# Shaping a nanobody against the sulfurtransferase PspE

A helical proline, its nonpolar ring offered to any approaching side chain, marked the site studied here on thiosulfate sulfurtransferase PspE. The binder was a nanobody of 117 residues. All structures and binding effects described here came from prediction rather than measurement.

Target sequence: MPTVQEVDIATFARARESGAPVLDVREDHEFSRAHVPGAQWIPLGELPARVAEVPAGTTVYVICASGNRSKRGAEILQESGRSAASVAGGTAGWIRAGHPAESG

Starting nanobody: QWQLVESGGGLVQAGGSLRLSCTASGFTVSSVIMGWYRQTAGNEREWVAFILRSGSTYYADSVKGRFTISRDNAKNTVYLQMNSLKPEDTAVYYCAAFDLREVRTSWGQGTPVTVSS

This is the structural model for those sequences.
Amino acid sequence: MPTVQEVDIATFARARESGAPVLDVREDHEFSRAHVPGAQWIPLGELPARVAEVPAGTTVYVICASGNRSKRGAEILQESGRSAASVAGGTAGWIRAGHPAESG
Amino acid sequence: QWQLVESGGGLVQAGGSLRLSCTASGFTVSSVIMGWYRQTAGNEREWVAFILRSGSTYYADSVKGRFTISRDNAKNTVYLQMNSLKPEDTAVYYCAAFDLREVRTSWGQGTPVTVSS
Repeated sequence: MPTVQEVDIATFARARESGAPVLDVREDHEFSRAHVPGAQWIPLGELPARVAEVPAGTTVYVICASGNRSKRGAEILQESGRSAASVAGGTAGWIRAGHPAESG
Repeated sequence: QWQLVESGGGLVQAGGSLRLSCTASGFTVSSVIMGWYRQTAGNEREWVAFILRSGSTYYADSVKGRFTISRDNAKNTVYLQMNSLKPEDTAVYYCAAFDLREVRTSWGQGTPVTVSS
């Protein structure tokens, strides 16, 4: 029974402090408005074609707006043999918790 | 050799339905991620839907509730059932196969769909 690991914002923030890669699967306009600093950006529909760009050998934390699309992105990464977790609450939760966001 | 052949495109009036087919050879459609994409002139290909090896399906917001991806393993074929078609659905539709472990991608030749108002 394949399941996608979900992590809360606090766990995700600690993983970031340790250098864990972050993949944002939202659309261009969402990412440009506000995103987690240093996040790699690949829209969900492009991810199967671009999976080789995603780091291997470490857990990738997948983020979207609220946590739904990121579960799908994590599932795709798991099919590639990568370790992946979905960030519950997404970028909205990250910002609501008072963490810094970038634009552009 | 991996090959994908799309069929079923054509001219349809708004509100109508079409069913696109994508028949694969050289691999089994259930062993990879299969997807549908579309492209209008001067634009990048837009993702429409994909079906994972598990059978889980996902859709772009613009088609959710109107389009259904499915597969028939016995015919080695993937379908895109398109209902409630709109003029903005006009595009060339492409089938794609992604083997994420071997990092292999294959695309079909495309089948044009025109939705008249």

Residues were numbered sequentially along each chain, not by an antibody convention. Each mutant was made from, and compared with, the best design so far, called the working design.

The proline, Pro48, shared a helical stretch of the target with Gly45 and Ala49, while another stretch supplied Arg72, Glu75, Ile76 and Glu79. Initially, the binder's CDR3 loop met the proline through Phe98 and Leu100, CDR1 and CDR2 faced the other stretch, and framework residues Tyr37 and Trp47 met target Gly45.

## CDR2 and CDR3 across the site

The first mutant changed binder leucine 52 to isoleucine and phenylalanine 98 to tyrosine, and its predicted affinity seemed far lower than that of the starting design. Leu52 had rested against target Glu75, and Phe98 against target Pro48 and Ala49. The mutant could not be placed reliably on the target, so there were no new contacts to explain the loss.

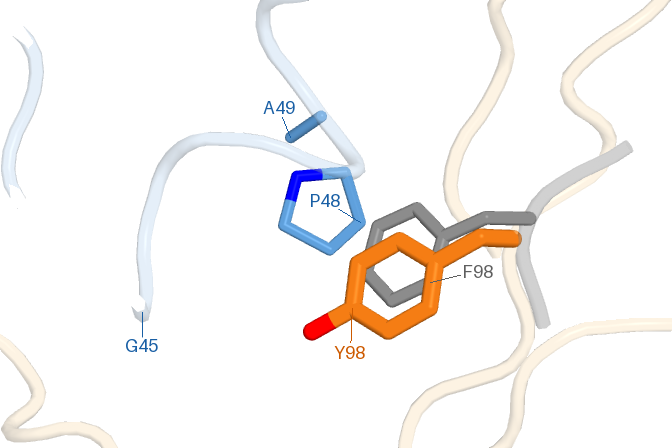
Binder phenylalanine 98 to tyrosine, with the old side chain gray, the new one orange, and target Gly45, Pro48 and Ala49 blue. The close-ups each come from a single predicted structure, whose polar contacts are dashed; only those that persist from model to model count as bonds in the text.

Following a change of aspartate 99 to glycine in CDR3, the binder was expected to hold the target about as tightly as before. Neither residue made a lasting contact. Binder Ser54 gained a hydrogen bond to target Glu75 without evident benefit, and the change was not kept.

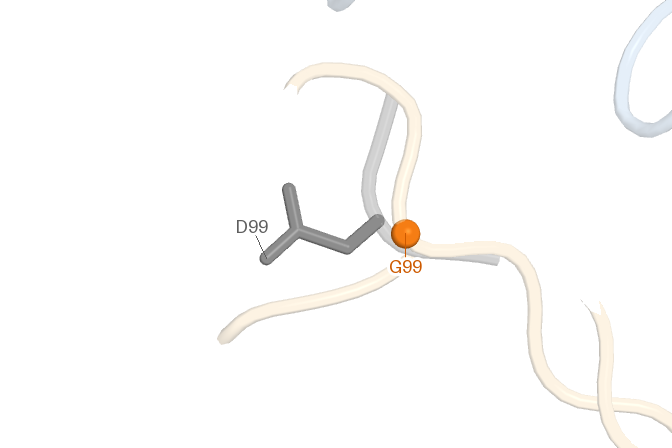
Binder aspartate 99 to glycine, with no target residue near enough to draw.

For binder phenylalanine 98 to tyrosine alone, the prediction in short was weaker binding. The new ring still met target Pro48 and Ala49, but binder Leu100 lost contact with target Ile76. Accommodating the hydroxyl may have disturbed the loop's packing, outweighing the relief of like-charge approaches elsewhere. Phe98 stayed.

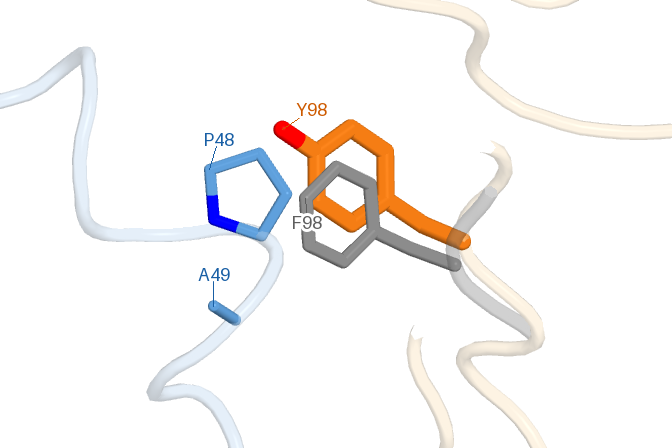
Binder phenylalanine 98 to tyrosine beside target Pro48 and Ala49.

## The surface around target Gly45 and Pro48

Carrying phenylalanine 50 to isoleucine in CDR2 and threonine 105 to histidine in CDR3, the binder was predicted to bind far better. Phe50 had leaned on target Ile76, whereas Ile50 lay against target Gly45. Thr105 had grazed target Ala49, and His105 made no persistent contact.

The whole pose shifted. Binder Ile33 moved from target Glu79 to Pro48, binder Trp47 gained packing and a hydrogen bond with target Glu27, and binder Glu44 drew away from the like charge of target Glu46. A smaller residue at 50 may have let the nanobody settle differently over the glycine, which has no side chain to obstruct it, but neither change was tested alone. Both entered the working design.

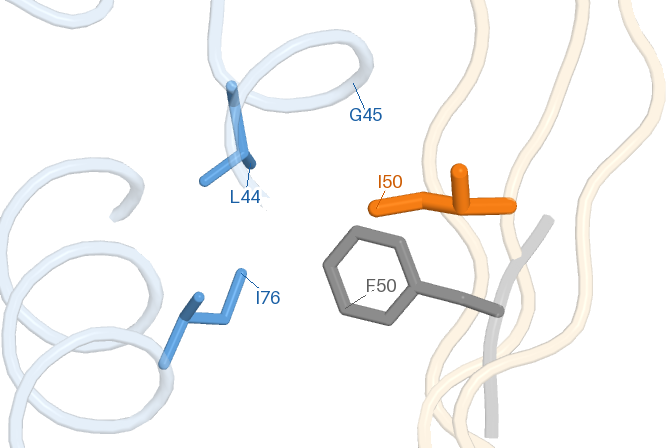
Binder phenylalanine 50 to isoleucine among target Leu44, Gly45 and Ile76.

Under a change of isoleucine 33 to leucine in CDR1, the binder's computed affinity fell sharply. Leucine still touched target Pro48, but the pose moved again: binder Trp47 lost its hold on target Glu27, and binder Glu44 returned toward target Glu46. In this setting, relocating a side-chain branch apparently undid part of the new arrangement. Ile33 was retained.

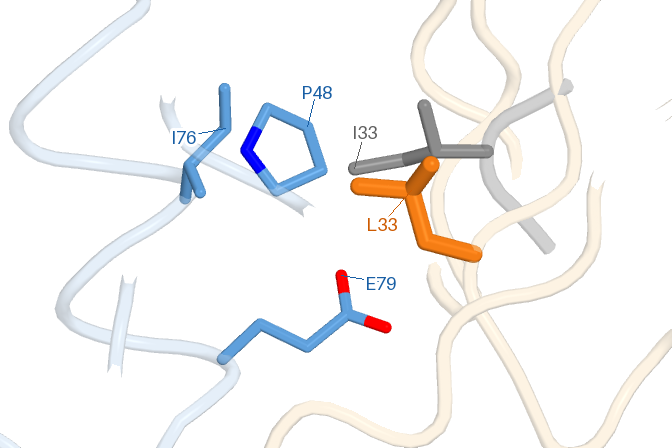
Binder isoleucine 33 to leucine with target Pro48, Ile76 and Glu79.

With binder phenylalanine 98 changed to leucine, modelled affinity appeared far lower than that of the working design. Phenylalanine had covered target Pro48 and Ala49, while leucine reached only the proline. Binder His105 picked up the alanine, but that seemingly could not replace a broad, flat ring.

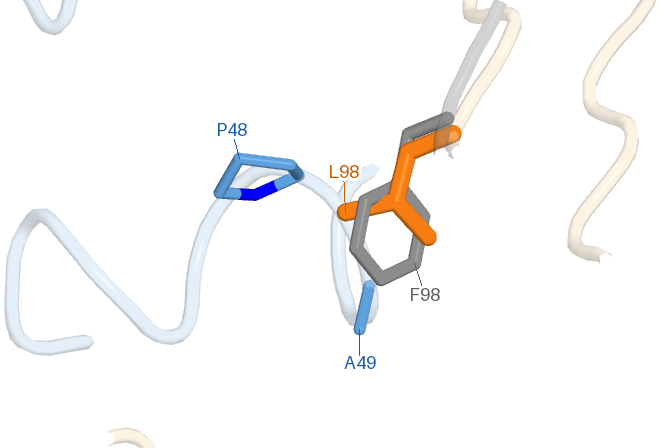
Binder phenylalanine 98 to leucine beside target Pro48 and Ala49.

Following changes of isoleucine 50 to proline and leucine 100 to histidine, the binder was expected to bind much less tightly. Pro50 lost the contact with target Gly45. Leu100 had nestled among target Pro48, Val51, Ile76, Glu79 and Ser80; histidine formed a hydrogen bond to the Pro48 backbone but left Ile76 and Glu79. The bond from binder Trp47 to target Glu27 also disappeared. A polar ring may have suited that largely nonpolar hollow poorly, or proline may have distorted the backbone, and the pairing left the cause open.

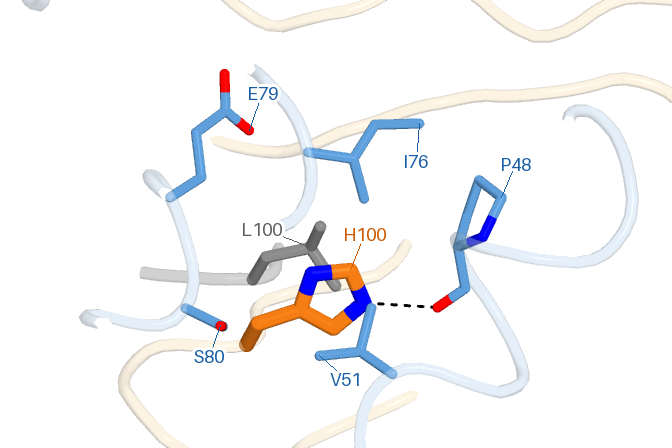
Binder leucine 100 to histidine amid target Pro48, Val51, Ile76, Glu79 and Ser80.

## Along the helix from target Arg72 to Glu79

For binder serine 54 to glutamate with arginine 101 to serine, the forecast came down to little change in binding. Position 54 in CDR2 had no steady partner in either form. Arg101 in CDR3 had lain against target Glu79, which serine only brushed, suggesting that this pairing of opposite charges contributed little. Neither change was kept.

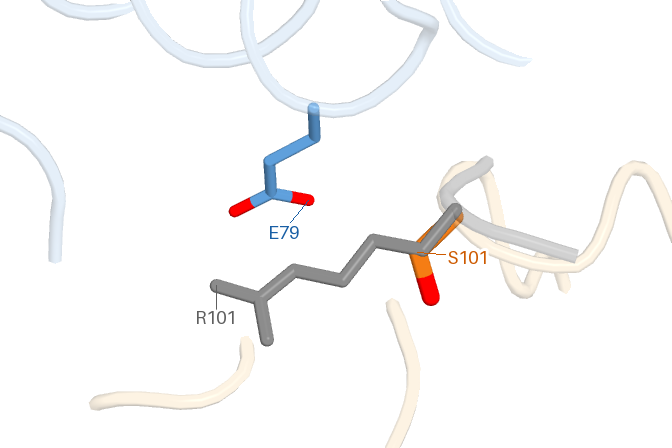
Binder arginine 101 to serine near target Glu79.

Carrying tyrosine 58 to serine in CDR2, the binder was predicted to bind better than the working design. Tyrosine had pressed against target Leu44 and Arg72, which serine scarcely reached. In exchange, binder Ile33 gained target Ile76 and Glu79, and binder Leu52 gained target Glu75. Binder Asp61 left the like charge of target Glu27, though it also lost a hydrogen bond to target His29. Removing the bulky ring probably let neighboring side chains approach the helix. Ser58 joined the working design.

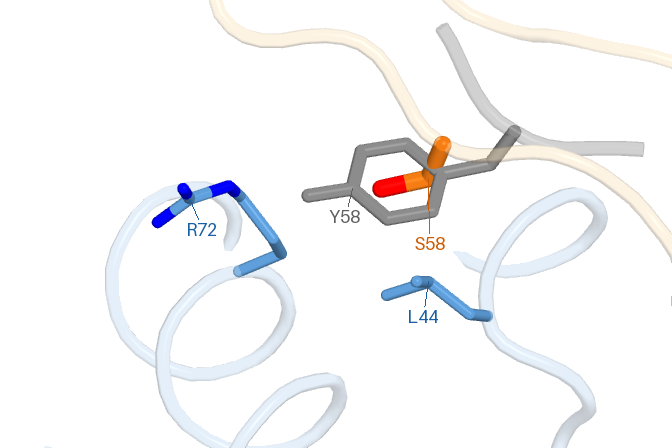
Binder tyrosine 58 to serine beside target Leu44 and Arg72.

Under changes of leucine 52 to lysine and phenylalanine 98 to glutamine, the binder's predicted affinity dropped steeply. Leu52 had spanned target Arg72, Glu75 and Ile76, and Phe98 had covered target Pro48 and Ala49. No trustworthy arrangement emerged for the mutant, so the cost of making these nonpolar contacts polar remained only a plausible explanation.

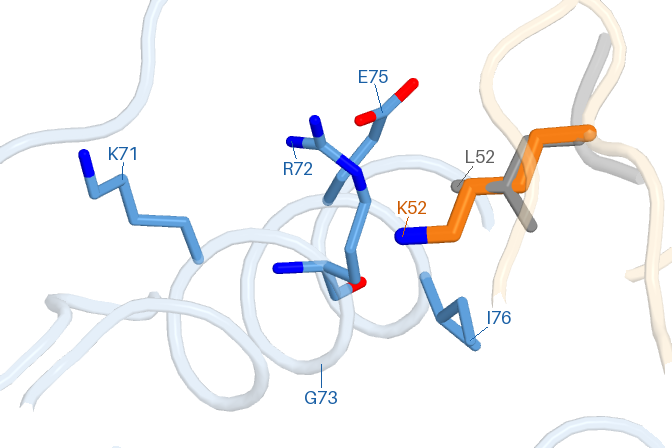
Binder leucine 52 to lysine, laid onto the earlier design's pose, with target Lys71, Arg72, Gly73, Glu75 and Ile76.

With binder isoleucine 33 changed to methionine and isoleucine 50 to phenylalanine, computed affinity seemed lower than that of the working design. Met33 kept target Pro48 and Ile76 but lost Glu79. Phe50 extended beyond target Gly45 to Leu44, Pro48 and Ile76, yet hydrogen bonds from binder Trp47 to target Glu27 and from binder Ser54 to target Glu75 vanished. Extra bulk may have displaced useful neighbors, although neither change could be blamed alone.

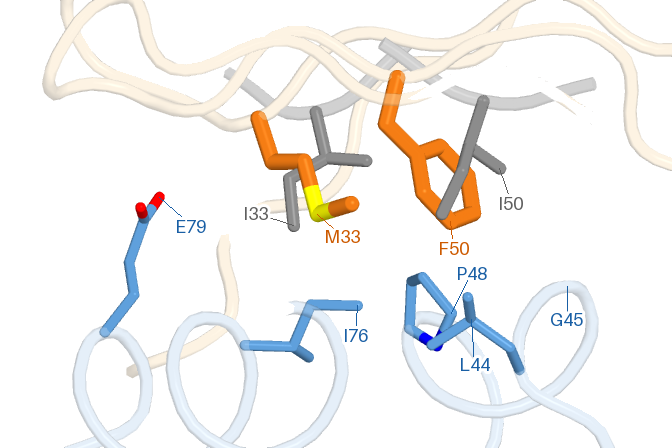
Binder isoleucine 50 to phenylalanine and isoleucine 33 to methionine, with target Leu44, Gly45, Pro48, Ile76 and Glu79.

## Loop side chains in CDR3 and CDR2

Following a change of valine 103 to glycine in CDR3, the binder was expected to bind about as tightly as the working design. Neither residue held a steady contact, and the loss of a touch between binder Ser54 and target Pro2 appeared harmless. Val103 remained.

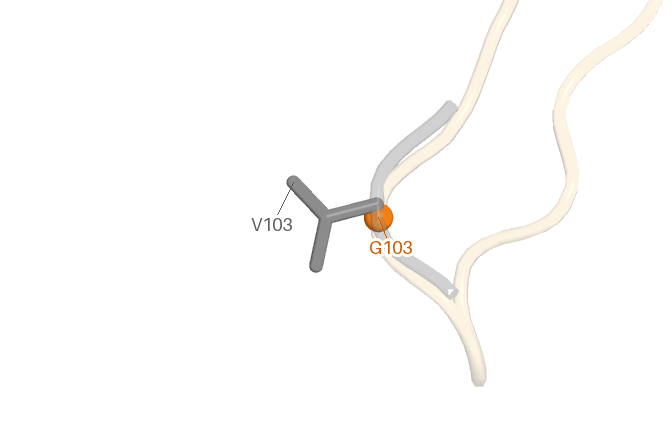
Binder valine 103 to glycine, with no target residue close enough to show.

For binder arginine 53 to serine in CDR2, the prediction was, briefly, no real change in binding. Arginine had rested on target Glu79, and serine formed a hydrogen bond to it instead. One interaction may have substituted for the other, and Arg53 was left in place.

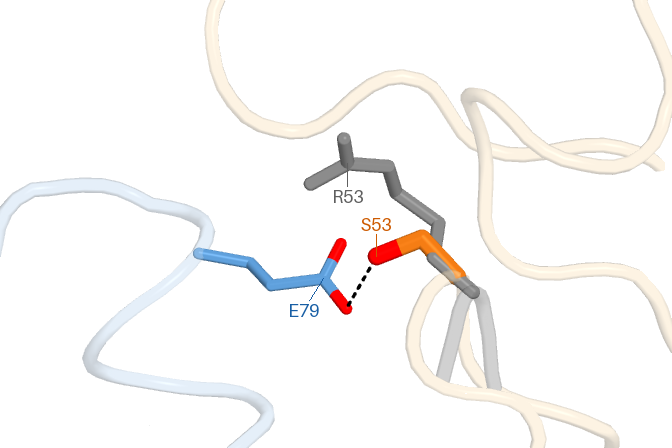
Binder arginine 53 to serine next to target Glu79.

Carrying arginine 101 to asparagine, the binder was modelled as binding much like the working design. Both side chains only skimmed target Glu79, again suggesting that positive charge was dispensable here. The change was not adopted.

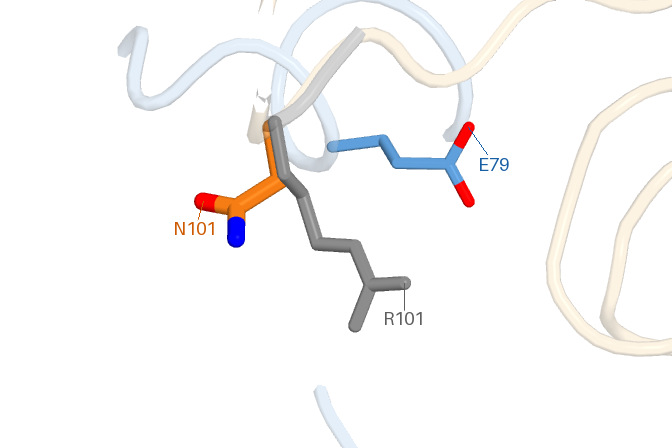
Binder arginine 101 to asparagine near target Glu79.

## Around target Pro48 and Ile76

Under changes of arginine 53 to tryptophan and phenylalanine 98 to valine, the binder's computed affinity moved far downward. Tryptophan preserved the contact with target Glu79, whereas valine kept target Pro48 and lost Ala49. Binder Ile33 and Leu52 also lost target Glu79 and Glu75, respectively. The resemblance to the Leu98 mutant cast suspicion on valine, without clearing tryptophan.

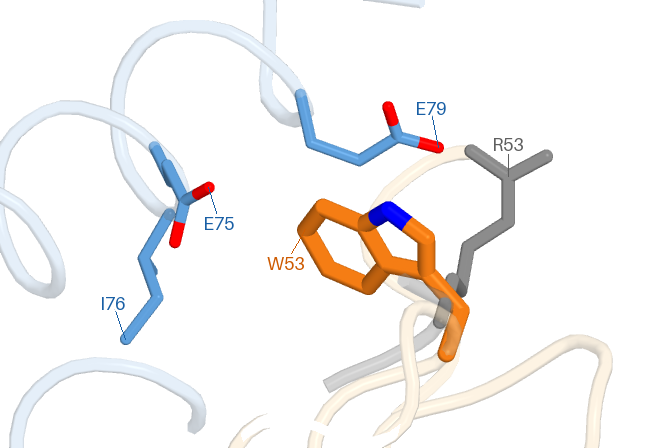
Binder arginine 53 to tryptophan with target Glu75, Ile76 and Glu79.

With binder phenylalanine 98 changed to histidine, predicted affinity appeared about the same as that of the working design. Histidine retained both target Pro48 and Ala49. Set beside the leucine and tyrosine results, this suggested that the position suited a flat ring no longer than phenylalanine's, even a somewhat polar one. Phe98 stayed.

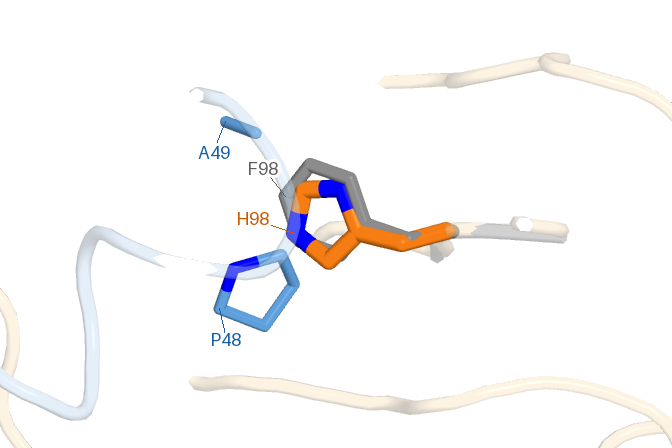
Binder phenylalanine 98 to histidine beside target Pro48 and Ala49.

Following changes of isoleucine 50 to glutamine and leucine 52 to tryptophan, the binder was expected to bind far less tightly. Ile50 had met target Gly45, and Leu52 target Arg72, Glu75 and Ile76, but the mutant's position was too uncertain to assign contacts. Polarity at 50, bulk at 52, or both may have spoiled the fit.

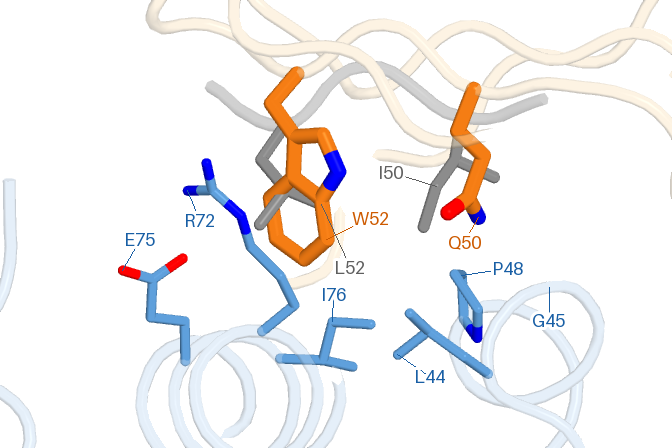
Binder leucine 52 to tryptophan and isoleucine 50 to glutamine, with target Leu44, Gly45, Pro48, Arg72, Glu75 and Ile76.

Under isoleucine 33 to leucine, now in the presence of Ser58, the binder's modelled affinity hardly moved. Leucine kept target Pro48 and Ile76 while losing Glu79, and was not adopted. The same change had been very costly alongside binder Tyr58, so the smaller serine may have left the interface more room to adjust.

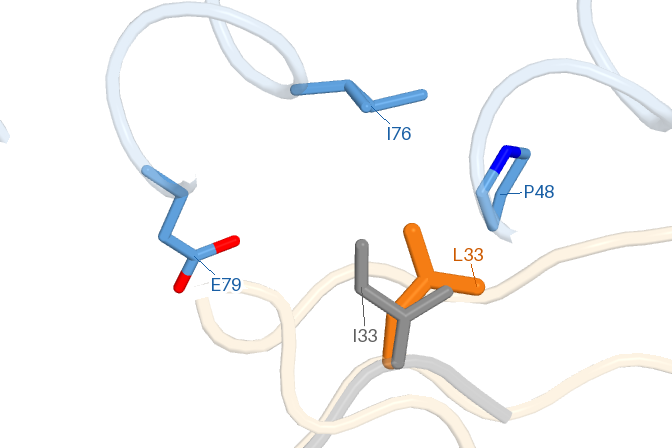
Binder isoleucine 33 to leucine among target Pro48, Ile76 and Glu79.

## The whole interface

The best design carried phenylalanine 50 to isoleucine, tyrosine 58 to serine and threonine 105 to histidine. It was predicted to bind far better than the starting nanobody, with a confidently modelled interface.

Final nanobody: QWQLVESGGGLVQAGGSLRLSCTASGFTVSSVIMGWYRQTAGNEREWVAIILRSGSTSYADSVKGRFTISRDNAKNTVYLQMNSLKPEDTAVYYCAAFDLREVRHSWGQGTPVTVSS

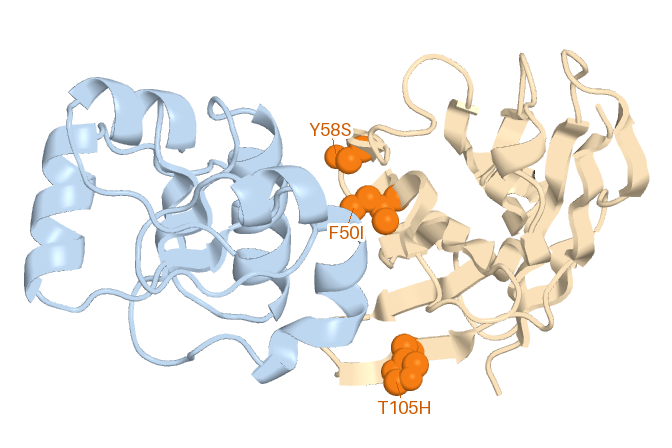
The whole final complex, with the target pale blue, the binder pale orange, and side chains that differ from the start as orange spheres.

The predictions favored a binder that covered target Pro48 and Ile76 with well-fitted, mostly nonpolar side chains. On the binder, that meant phenylalanine or histidine at 98 reaching target Pro48 and Ala49, leucine at 100 between the helical stretches, and isoleucine at 33, where leucine was tolerated only alongside Ser58. Binder Ile50 over target Gly45, binder Leu52 along the opposite helix, and a small residue at 58 completed the packing. Hydrogen bonds from binder Tyr37 to the target Gly45 backbone and from binder Trp47 to target Glu27 accompanied this fit, while binder positions 54, 99, 101 and 103 tolerated the changes tried, as did 53 with serine.

The predictions disfavored leucine or tyrosine at binder position 98 and, less certainly because the changes came in pairs, polar or bulkier replacements at 50, 52 and 100, or proline at 50. Overall, they favored side chains that let their neighbors settle against PspE, even at the cost of some contacts of their own.